# Substitutions in a nanobody against a mycobacterial DUF4189 protein

The nanobody covers a patch of strands, loops and a short stretch of helix on a DUF4189 domain-containing protein from Mycobacterium. Leucines, an isoleucine and a proline lie here among threonines, glycines and exposed backbone. Every structure and binding effect below comes from computation, not experiment.

Target sequence: MTTTFRRRASLAVAGLATAAALTGVFSPRAVAIGNGPLPELPIPPPIRYGAIAVAPDSAAAKTRNHRTRASAESAALKKCGVTGCTVLSSFTQCGAVAHDGITLQGGTGPTRAAAEDDALTRLGGGRIITWACN

Starting nanobody: QVQLVESGGGLVQAGGSLRLSCVVSGSEFFTRATGWYRQAPGKQRELVAAIGSLGTTEYVDSVKGRFTISKDNAKKTVYLQMNSLKPEDTADYFCNLSKKFDSLDGVWGQGTQVTVSS

This is the structural model for those sequences.
């Protein structure tokens, strides 16, 4: 099942003498010169959200692939389920949480490694306790 | 804004006990370290005890065995139980919320005076 929506590259209007239309322009698409169909362009997947919440006793709860940031965070807090649960990472790609025995610090990034590096850099050292990606 | 409010200071005779409280008004309580510091007249502020977000504790050597730091997550409060007090413990005591133990950065309370008479 593809998560990509087919998109006509229609902002385009390249090569047509007067097709400066605002119809999507595009390139094109919609209006193919000649008889061939426009190529199917991949579209980006919809933005999805995840969150990591951590309890005071270090237990972590993670959510992924929510349609909104608020939903991801609320679900993570509910799953974490105790007083003092705190959302430490709220991410669209990857998130991570580090601790150094003293402080908990979250991070985010386009990859697991980037999110982990972000958490460790913001903390100034420590160890990763959990991570998640959409 | 995060705010810290200390209480529990006072005058006590040597050998006595006091419990200091630090109430923290923000969720940073759960993710950062809370420390008790003290400053005697003419001296630099020094760490007394600290507790990390996950419960790890640290004490300066001069108070080990006499002072205990603890936290109540439901009340967002850090306690310093001070037993077997000595005149040398006389100081202003300050609560601090920061990312590291023994750090002068972060958010400070206004302090509470502890005076130990001989």
């Amino acid at each position: 099942m593809t998560t990509t929506f087919r998109r006509r590259a229609s902002l385009a209007v390249a090569g047509l003498a007067t097709a400066a239309a605002l119809t999507g322009v595009f390139s094109p698409r919609a209006v193919a010169i000649g008889n061939g169909p426009l190529p199917e362009l991949p579209i980006p997947p919809p933005i999805r959200y995840g969150a990591i919440a951590v309890a005071p006793d270090s237990a972590a709860a993670k959510t992924r692939n929510h349609r909104t940031r608020a939903s991801a965070e609320s679900a993570a807090l509910k799953k974490c389920g105790v007083t003092g649960c705190t959302v430490l990472s709220s991410f669209t790609q990857c998130g991570a949480v580090a601790h150094d025995g003293i402080t908990l610090q979250g991070g985010t990034g386009p990859t697991r490694a980037a999110a982990e590096d972000d958490a460790l850099t913001r903390l100034g050292g420590g160890r990763i306790i959990t991570w998640a990606c959409n | 804004q995060v705010q810290l409010v200390e209480s529990g200071g006072g005058l006590v005779q040597a050998g006595g006990s006091l419990r200091l409280s630090c109430v923290v008004s923000g969720s940073e309580f759960f993710t950062r370290a809370t420390g008790w510091y003290r400053q005697a007249p003419g001296k630099q502020r020094e760490l007394v005890a600290a507790i990390g977000s996950l419960g790890t504790t640290e004490y300066v050597d001069s108070v080990k065995g006499r002072f205990t730091i603890s936290k109540d997550n439901a009340k967002k409060t850090v306690y310093l139980q001070m037993n077997s007090l000595k005149p040398e413990d006389t100081a202003d005591y300050f609560c601090n919320l920061s990312k590291k133990f023994d750090s002068l950065d972060g958010v400070w309370g206004q302090g509470t005076q502890v005076t130990v008479s001989s």

Numbering runs sequentially along each chain, not by an antibody scheme. Substitutions are always in the nanobody, and each mutant is compared with the parent sequence, the best design up to that point.

## Phenylalanine 30 to leucine, leucine 54 to phenylalanine

What happens when CDR1 and CDR2 trade these side chains?

Result: The mutant scores below the parent sequence. Phe30 lay against target Gly84, and Leu54 against target Pro56, Ser58, His99 and Leu104. The mutant cannot be placed reliably, and either substitution could be responsible.

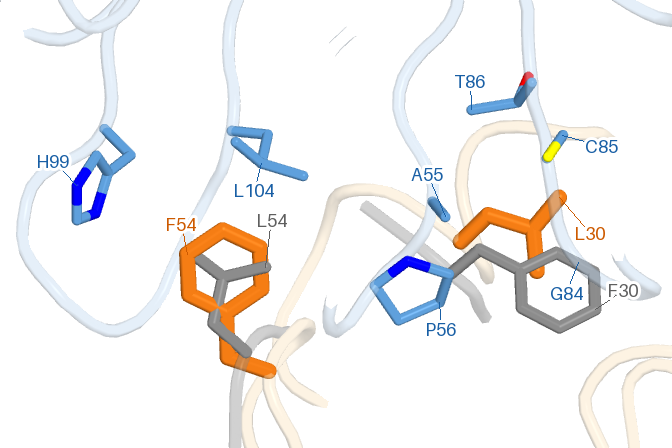
Leucine 54 to phenylalanine and phenylalanine 30 to leucine near Pro56, Gly84 and His99, with old side chains gray, new ones orange and target residues blue. Only one of the repeated predictions is pictured each time, with dashes for its possible hydrogen bonds; the description keeps to bonds found in a majority of the models.

## Lysine 100 to tryptophan

How does a large aromatic fare at this CDR3 position?

Result: Predicted binding is worse. Lys100 only grazed target Ile102, Thr103 and Leu123. Tryptophan yields no dependable binding geometry, and such light contacts do not explain why.

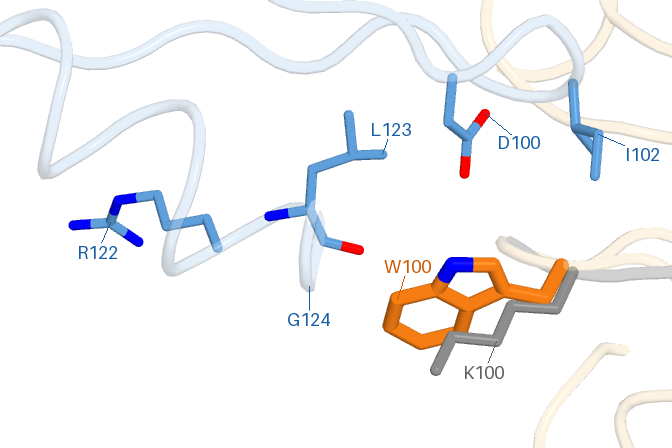
Lysine 100 to tryptophan, overlaid on the parent pose, near target Ile102, Arg122 and Leu123.

## Glycine 52 to isoleucine

What does adding a branched side chain to CDR2 do?

Result: The modelled interaction gets weaker. Gly52 just brushed target Ile102, and the mutant's placement is uncertain. There may be little room for a side chain here.

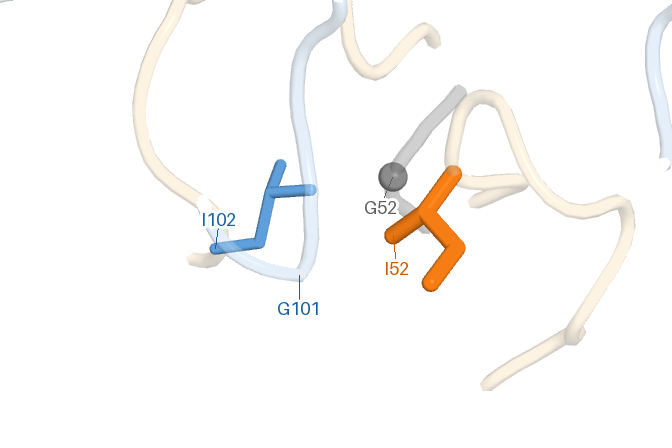
Glycine 52 to isoleucine beside target Gly101 and Ile102.

## Lysine 99 to arginine, lysine 100 to leucine

What follows from replacing both of these CDR3 lysines?

Result: The pair is predicted to bind worse. Lys99 packed against target Thr103 and hydrogen-bonded to it through its own backbone, while Lys100 made only glancing contact. No reliable complex emerges, and the two effects cannot be separated.

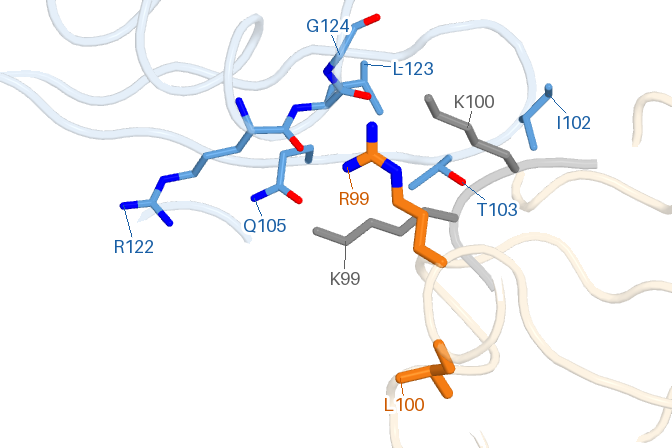
Lysine 99 to arginine and lysine 100 to leucine, overlaid on the parent pose, near target Thr103, Arg122 and Leu123.

## Leucine 54 to methionine

What difference does an unbranched side chain make in CDR2?

Result: The modelled interaction gets much stronger, and this mutant becomes the parent sequence. Met54 keeps leucine's contacts with target Pro56 and His99, trading Ser58 and Leu104 for Gly101. Target Pro56 also gains nanobody Phe30 as a partner and loses framework Asn73. Flexible methionine may fit this surface more easily, letting nearby residues settle.

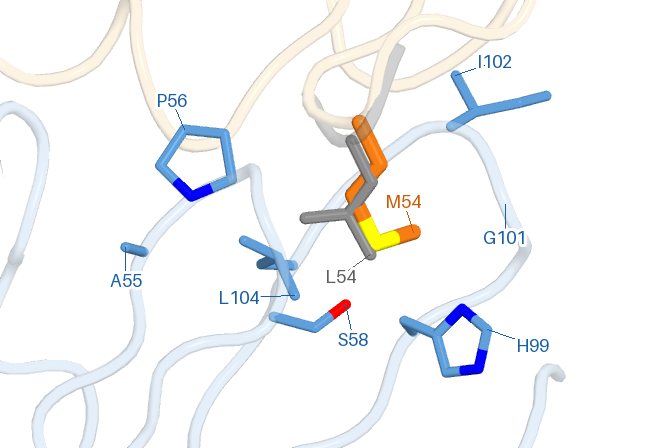
Leucine 54 to methionine among target Pro56, His99, Gly101 and Leu104.

## Phenylalanine 30 to tyrosine

Does a hydroxyl on this CDR1 ring matter?

Result: The mutant scores about level with the parent sequence, which stays. Tyrosine rests on target Pro56 and Gly84 as phenylalanine did, suggesting that the shared ring does the work.

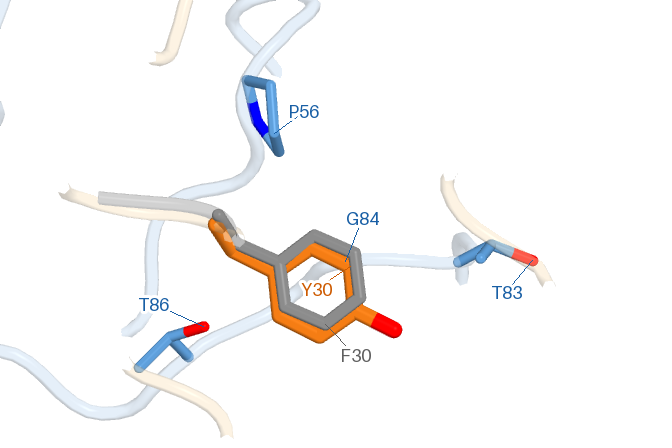
Phenylalanine 30 to tyrosine near target Pro56 and Gly84.

## Phenylalanine 30 to serine

What about a small polar residue in the same place?

Result: It scores far below the parent sequence. The ring that covered target Pro56 and Gly84 is gone, and the pose becomes uncertain. Proline and glycine offer good surfaces for a flat ring, which serine is probably too small to cover.

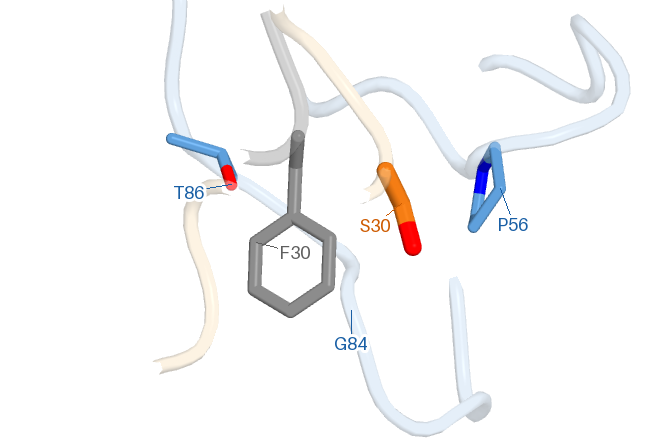
Phenylalanine 30 to serine near target Pro56, Gly84 and Thr86.

## Threonine 31 to serine

What does removing a methyl group from CDR1 do?

Result: Predicted binding is essentially unchanged, and Thr31 stays. Serine loses the packing on target Thr86 and Leu88 but keeps the contact and backbone-to-backbone hydrogen bond with target Leu104. The main chain seems to matter more than the methyl.

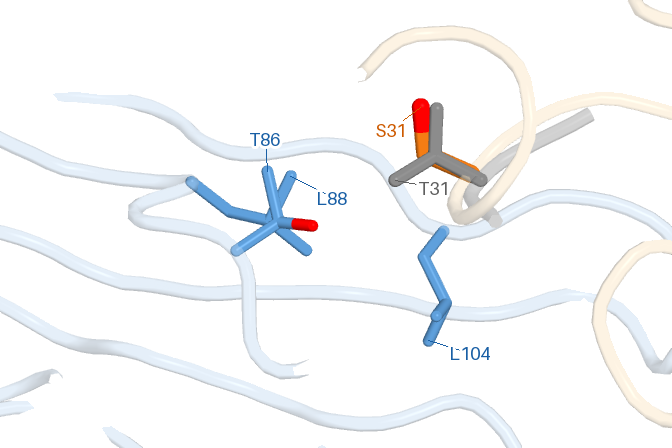
Threonine 31 to serine near target Thr86, Leu88 and Leu104.

## Alanine 33 to isoleucine

How does a larger hydrophobic residue fare further along CDR1?

Result: The modelled interaction gets much weaker. Ala33 lightly touched target Ile102 and Thr103, and the mutant has no trustworthy pose. Isoleucine may crowd this stretch of the target, so a light contact need not mean spare room.

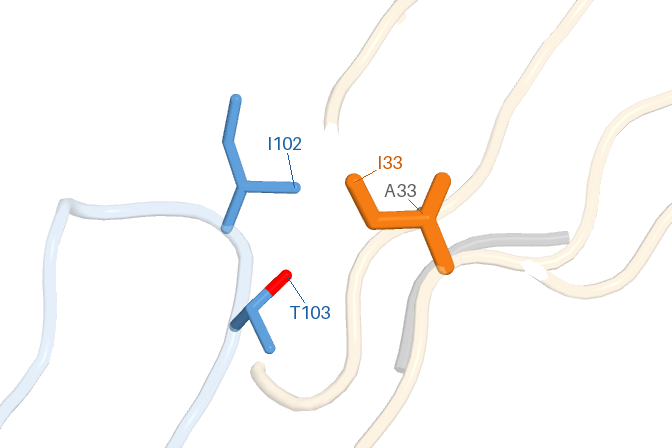
Alanine 33 to isoleucine beside target Ile102 and Thr103.

## Threonine 31 to valine, glycine 52 to leucine

What if CDR1 and CDR2 both become more hydrophobic?

Result: The mutant is predicted to bind far worse and cannot be placed with confidence. Thr31 had met target Thr86, Leu88 and Leu104, while Gly52 skimmed Ile102. Crowding at position 52 would fit the earlier isoleucine mutant, but valine may contribute too.

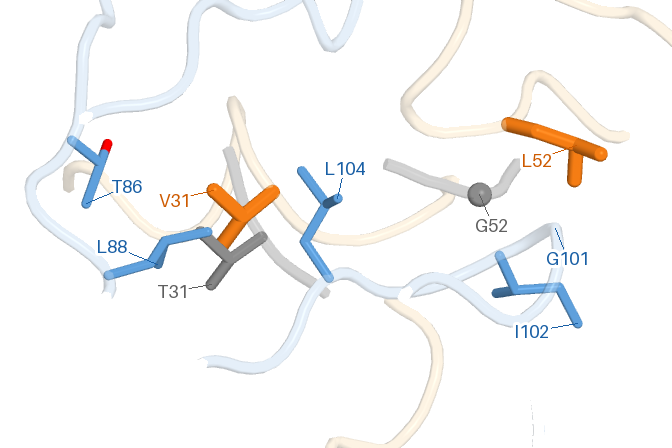
Threonine 31 to valine and glycine 52 to leucine near target Thr86, Ile102 and Leu104.

## Methionine 54 to histidine

How does a polar ring compare with methionine in CDR2?

Result: Histidine scores far below it. Met54 lay against target Pro56, His99 and Gly101, whereas the mutant's pose is unresolved. A rigid, polar ring probably cannot follow this surface as a flexible, nonpolar chain does.

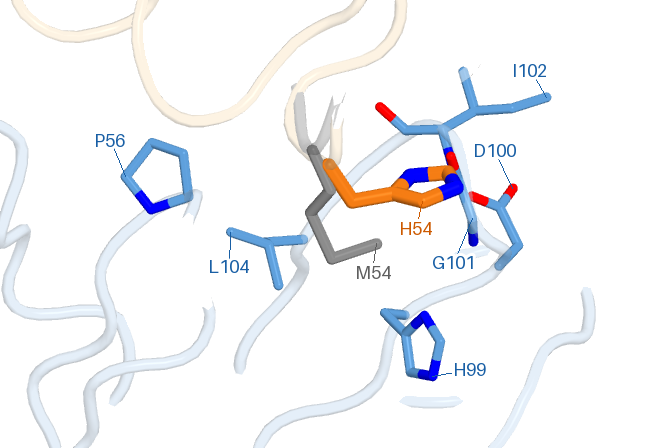
Methionine 54 to histidine, overlaid on the parent pose, near target Pro56, His99 and Gly101.

## Serine 27 to glutamate, methionine 54 to glutamate

What do negative charges in CDR1 and CDR2 do?

Result: Predicted binding is much worse, with no reliable placement. Ser27 hardly reached target Thr86, while Met54 packed on target Pro56, His99 and Gly101. Burying a charge at position 54 could be costly, although this pair does not isolate it.

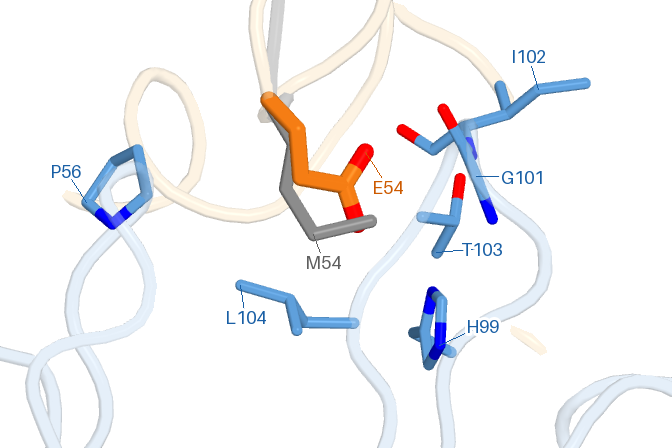
Methionine 54 to glutamate, overlaid on the parent pose, near target Pro56, His99 and Gly101.

## Lysine 99 to tyrosine

What happens when a ring with a hydroxyl replaces this CDR3 charge?

Result: The mutant scores below the parent sequence. Tyr99 keeps the packing and backbone hydrogen bond with target Thr103 but loses lysine's bond to the backbone of target Arg122. Nanobody Met54 gains contact with target Leu104. The ring appears to find no new partner to offset the lost bond.

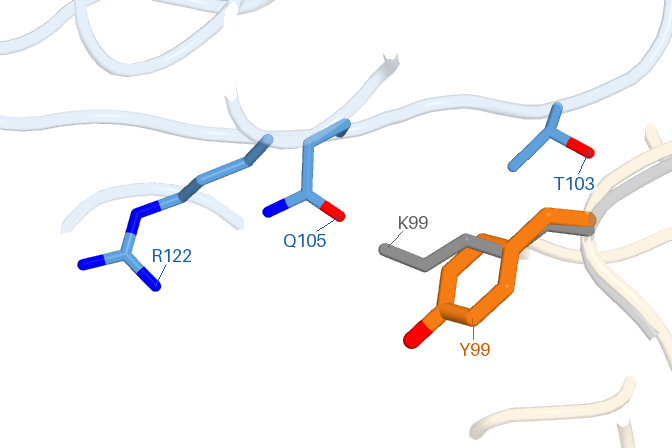
Lysine 99 to tyrosine near target Thr103, Gln105 and Arg122.

## Serine 53 to alanine

What is the effect of removing this CDR2 hydroxyl?

Result: The mutant is predicted to bind better and becomes the parent sequence. Ala53 keeps the backbone-to-backbone hydrogen bond with target Ile102 and gives up serine's side-chain bond to that backbone. The contacts alone do not explain the gain. Perhaps that bond did not repay the cost of taking the hydroxyl out of water.

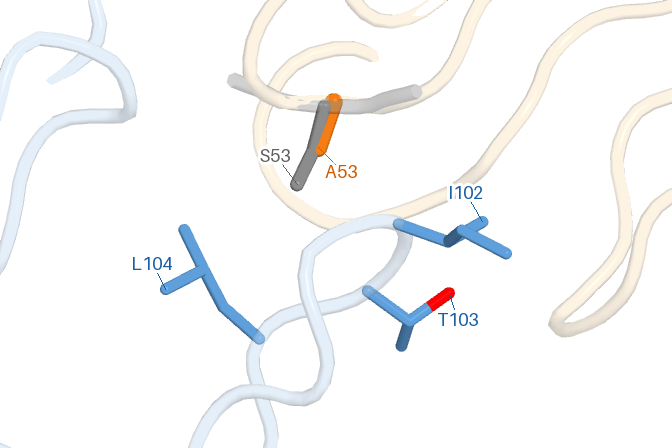
Serine 53 to alanine near target Ile102, Thr103 and Leu104.

## Phenylalanine 30 to threonine

How does a short, branched side chain serve in CDR1?

Result: The modelled interaction weakens sharply. In the current parent sequence, Phe30 spans target Pro56, Thr83 and Gly84. Threonine, like serine, leaves the pose in doubt, again suggesting that this patch needs a broad ring.

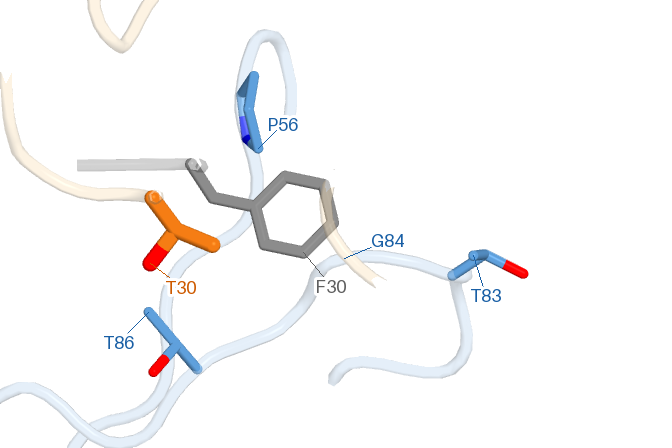
Phenylalanine 30 to threonine near target Pro56, Thr83 and Gly84.

## Glutamate 58 to lysine, lysine 99 to phenylalanine

What comes of a charge reversal in CDR2 together with a nonpolar ring in CDR3?

Result: The mutant scores above the parent sequence, and both substitutions are kept. Nanobody position 58 has no consistent target contact before or after. Phe99 retains the packing and backbone bond with target Thr103, loses the bond lysine makes to target Gln105 in this parent, and packs against Gln105, Arg122 and Leu123. That broader packing may help, but tyrosine did not achieve it and neither substitution was tested alone, so the credit cannot be assigned.

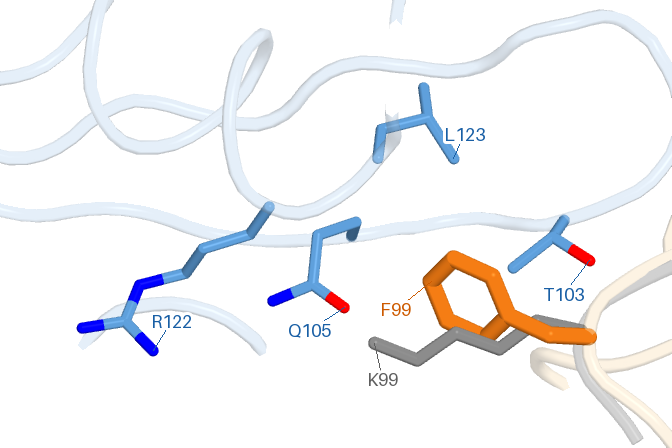
Lysine 99 to phenylalanine among target Thr103, Gln105, Arg122 and Leu123.

## The resulting design

The best design carries Ala53, Met54, Lys58 and Phe99. It is predicted to bind far better than the starting nanobody, with a confidently modelled interface.

Final nanobody: QVQLVESGGGLVQAGGSLRLSCVVSGSEFFTRATGWYRQAPGKQRELVAAIGAMGTTKYVDSVKGRFTISKDNAKKTVYLQMNSLKPEDTADYFCNLSFKFDSLDGVWGQGTQVTVSS

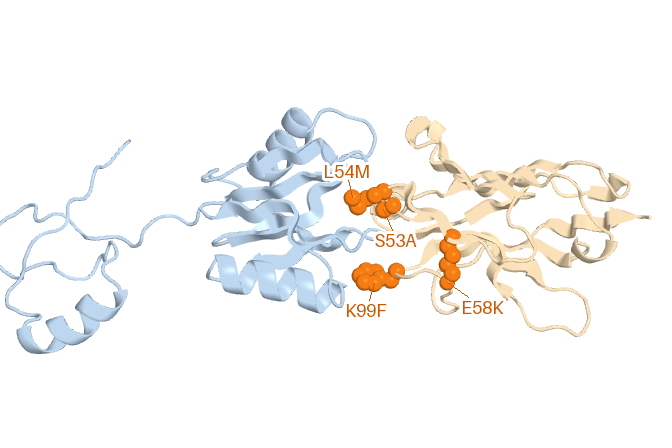
The whole final complex, with the target pale blue, the nanobody pale orange and side chains that differ from the start as orange spheres.

## What does this target want from a binder?

The predictions favor hydrogen bonds along target residues 101 to 104. The backbones of nanobody Thr31, Ala53 and Phe99 bond to target Leu104, Ile102 and Thr103 respectively. Nanobody Thr56 bonds to the backbone of target Gly101, and nanobody Phe101 packs on target Ile102, though neither position was varied.

Around these bonds, the models favor an aromatic ring at nanobody position 30 over target Pro56 and Gly84, threonine or serine at 31, and alanine at 53. They prefer flexible, nonpolar methionine at 54, against target His99 and Gly101. Phenylalanine at 99 reaches the target helix at Arg122 and Leu123, but is supported only together with Lys58.

The predictions argue against small polar residues at 30, added bulk at 33 or 52, histidine and probably glutamate at 54, tyrosine at 99 and tryptophan at 100.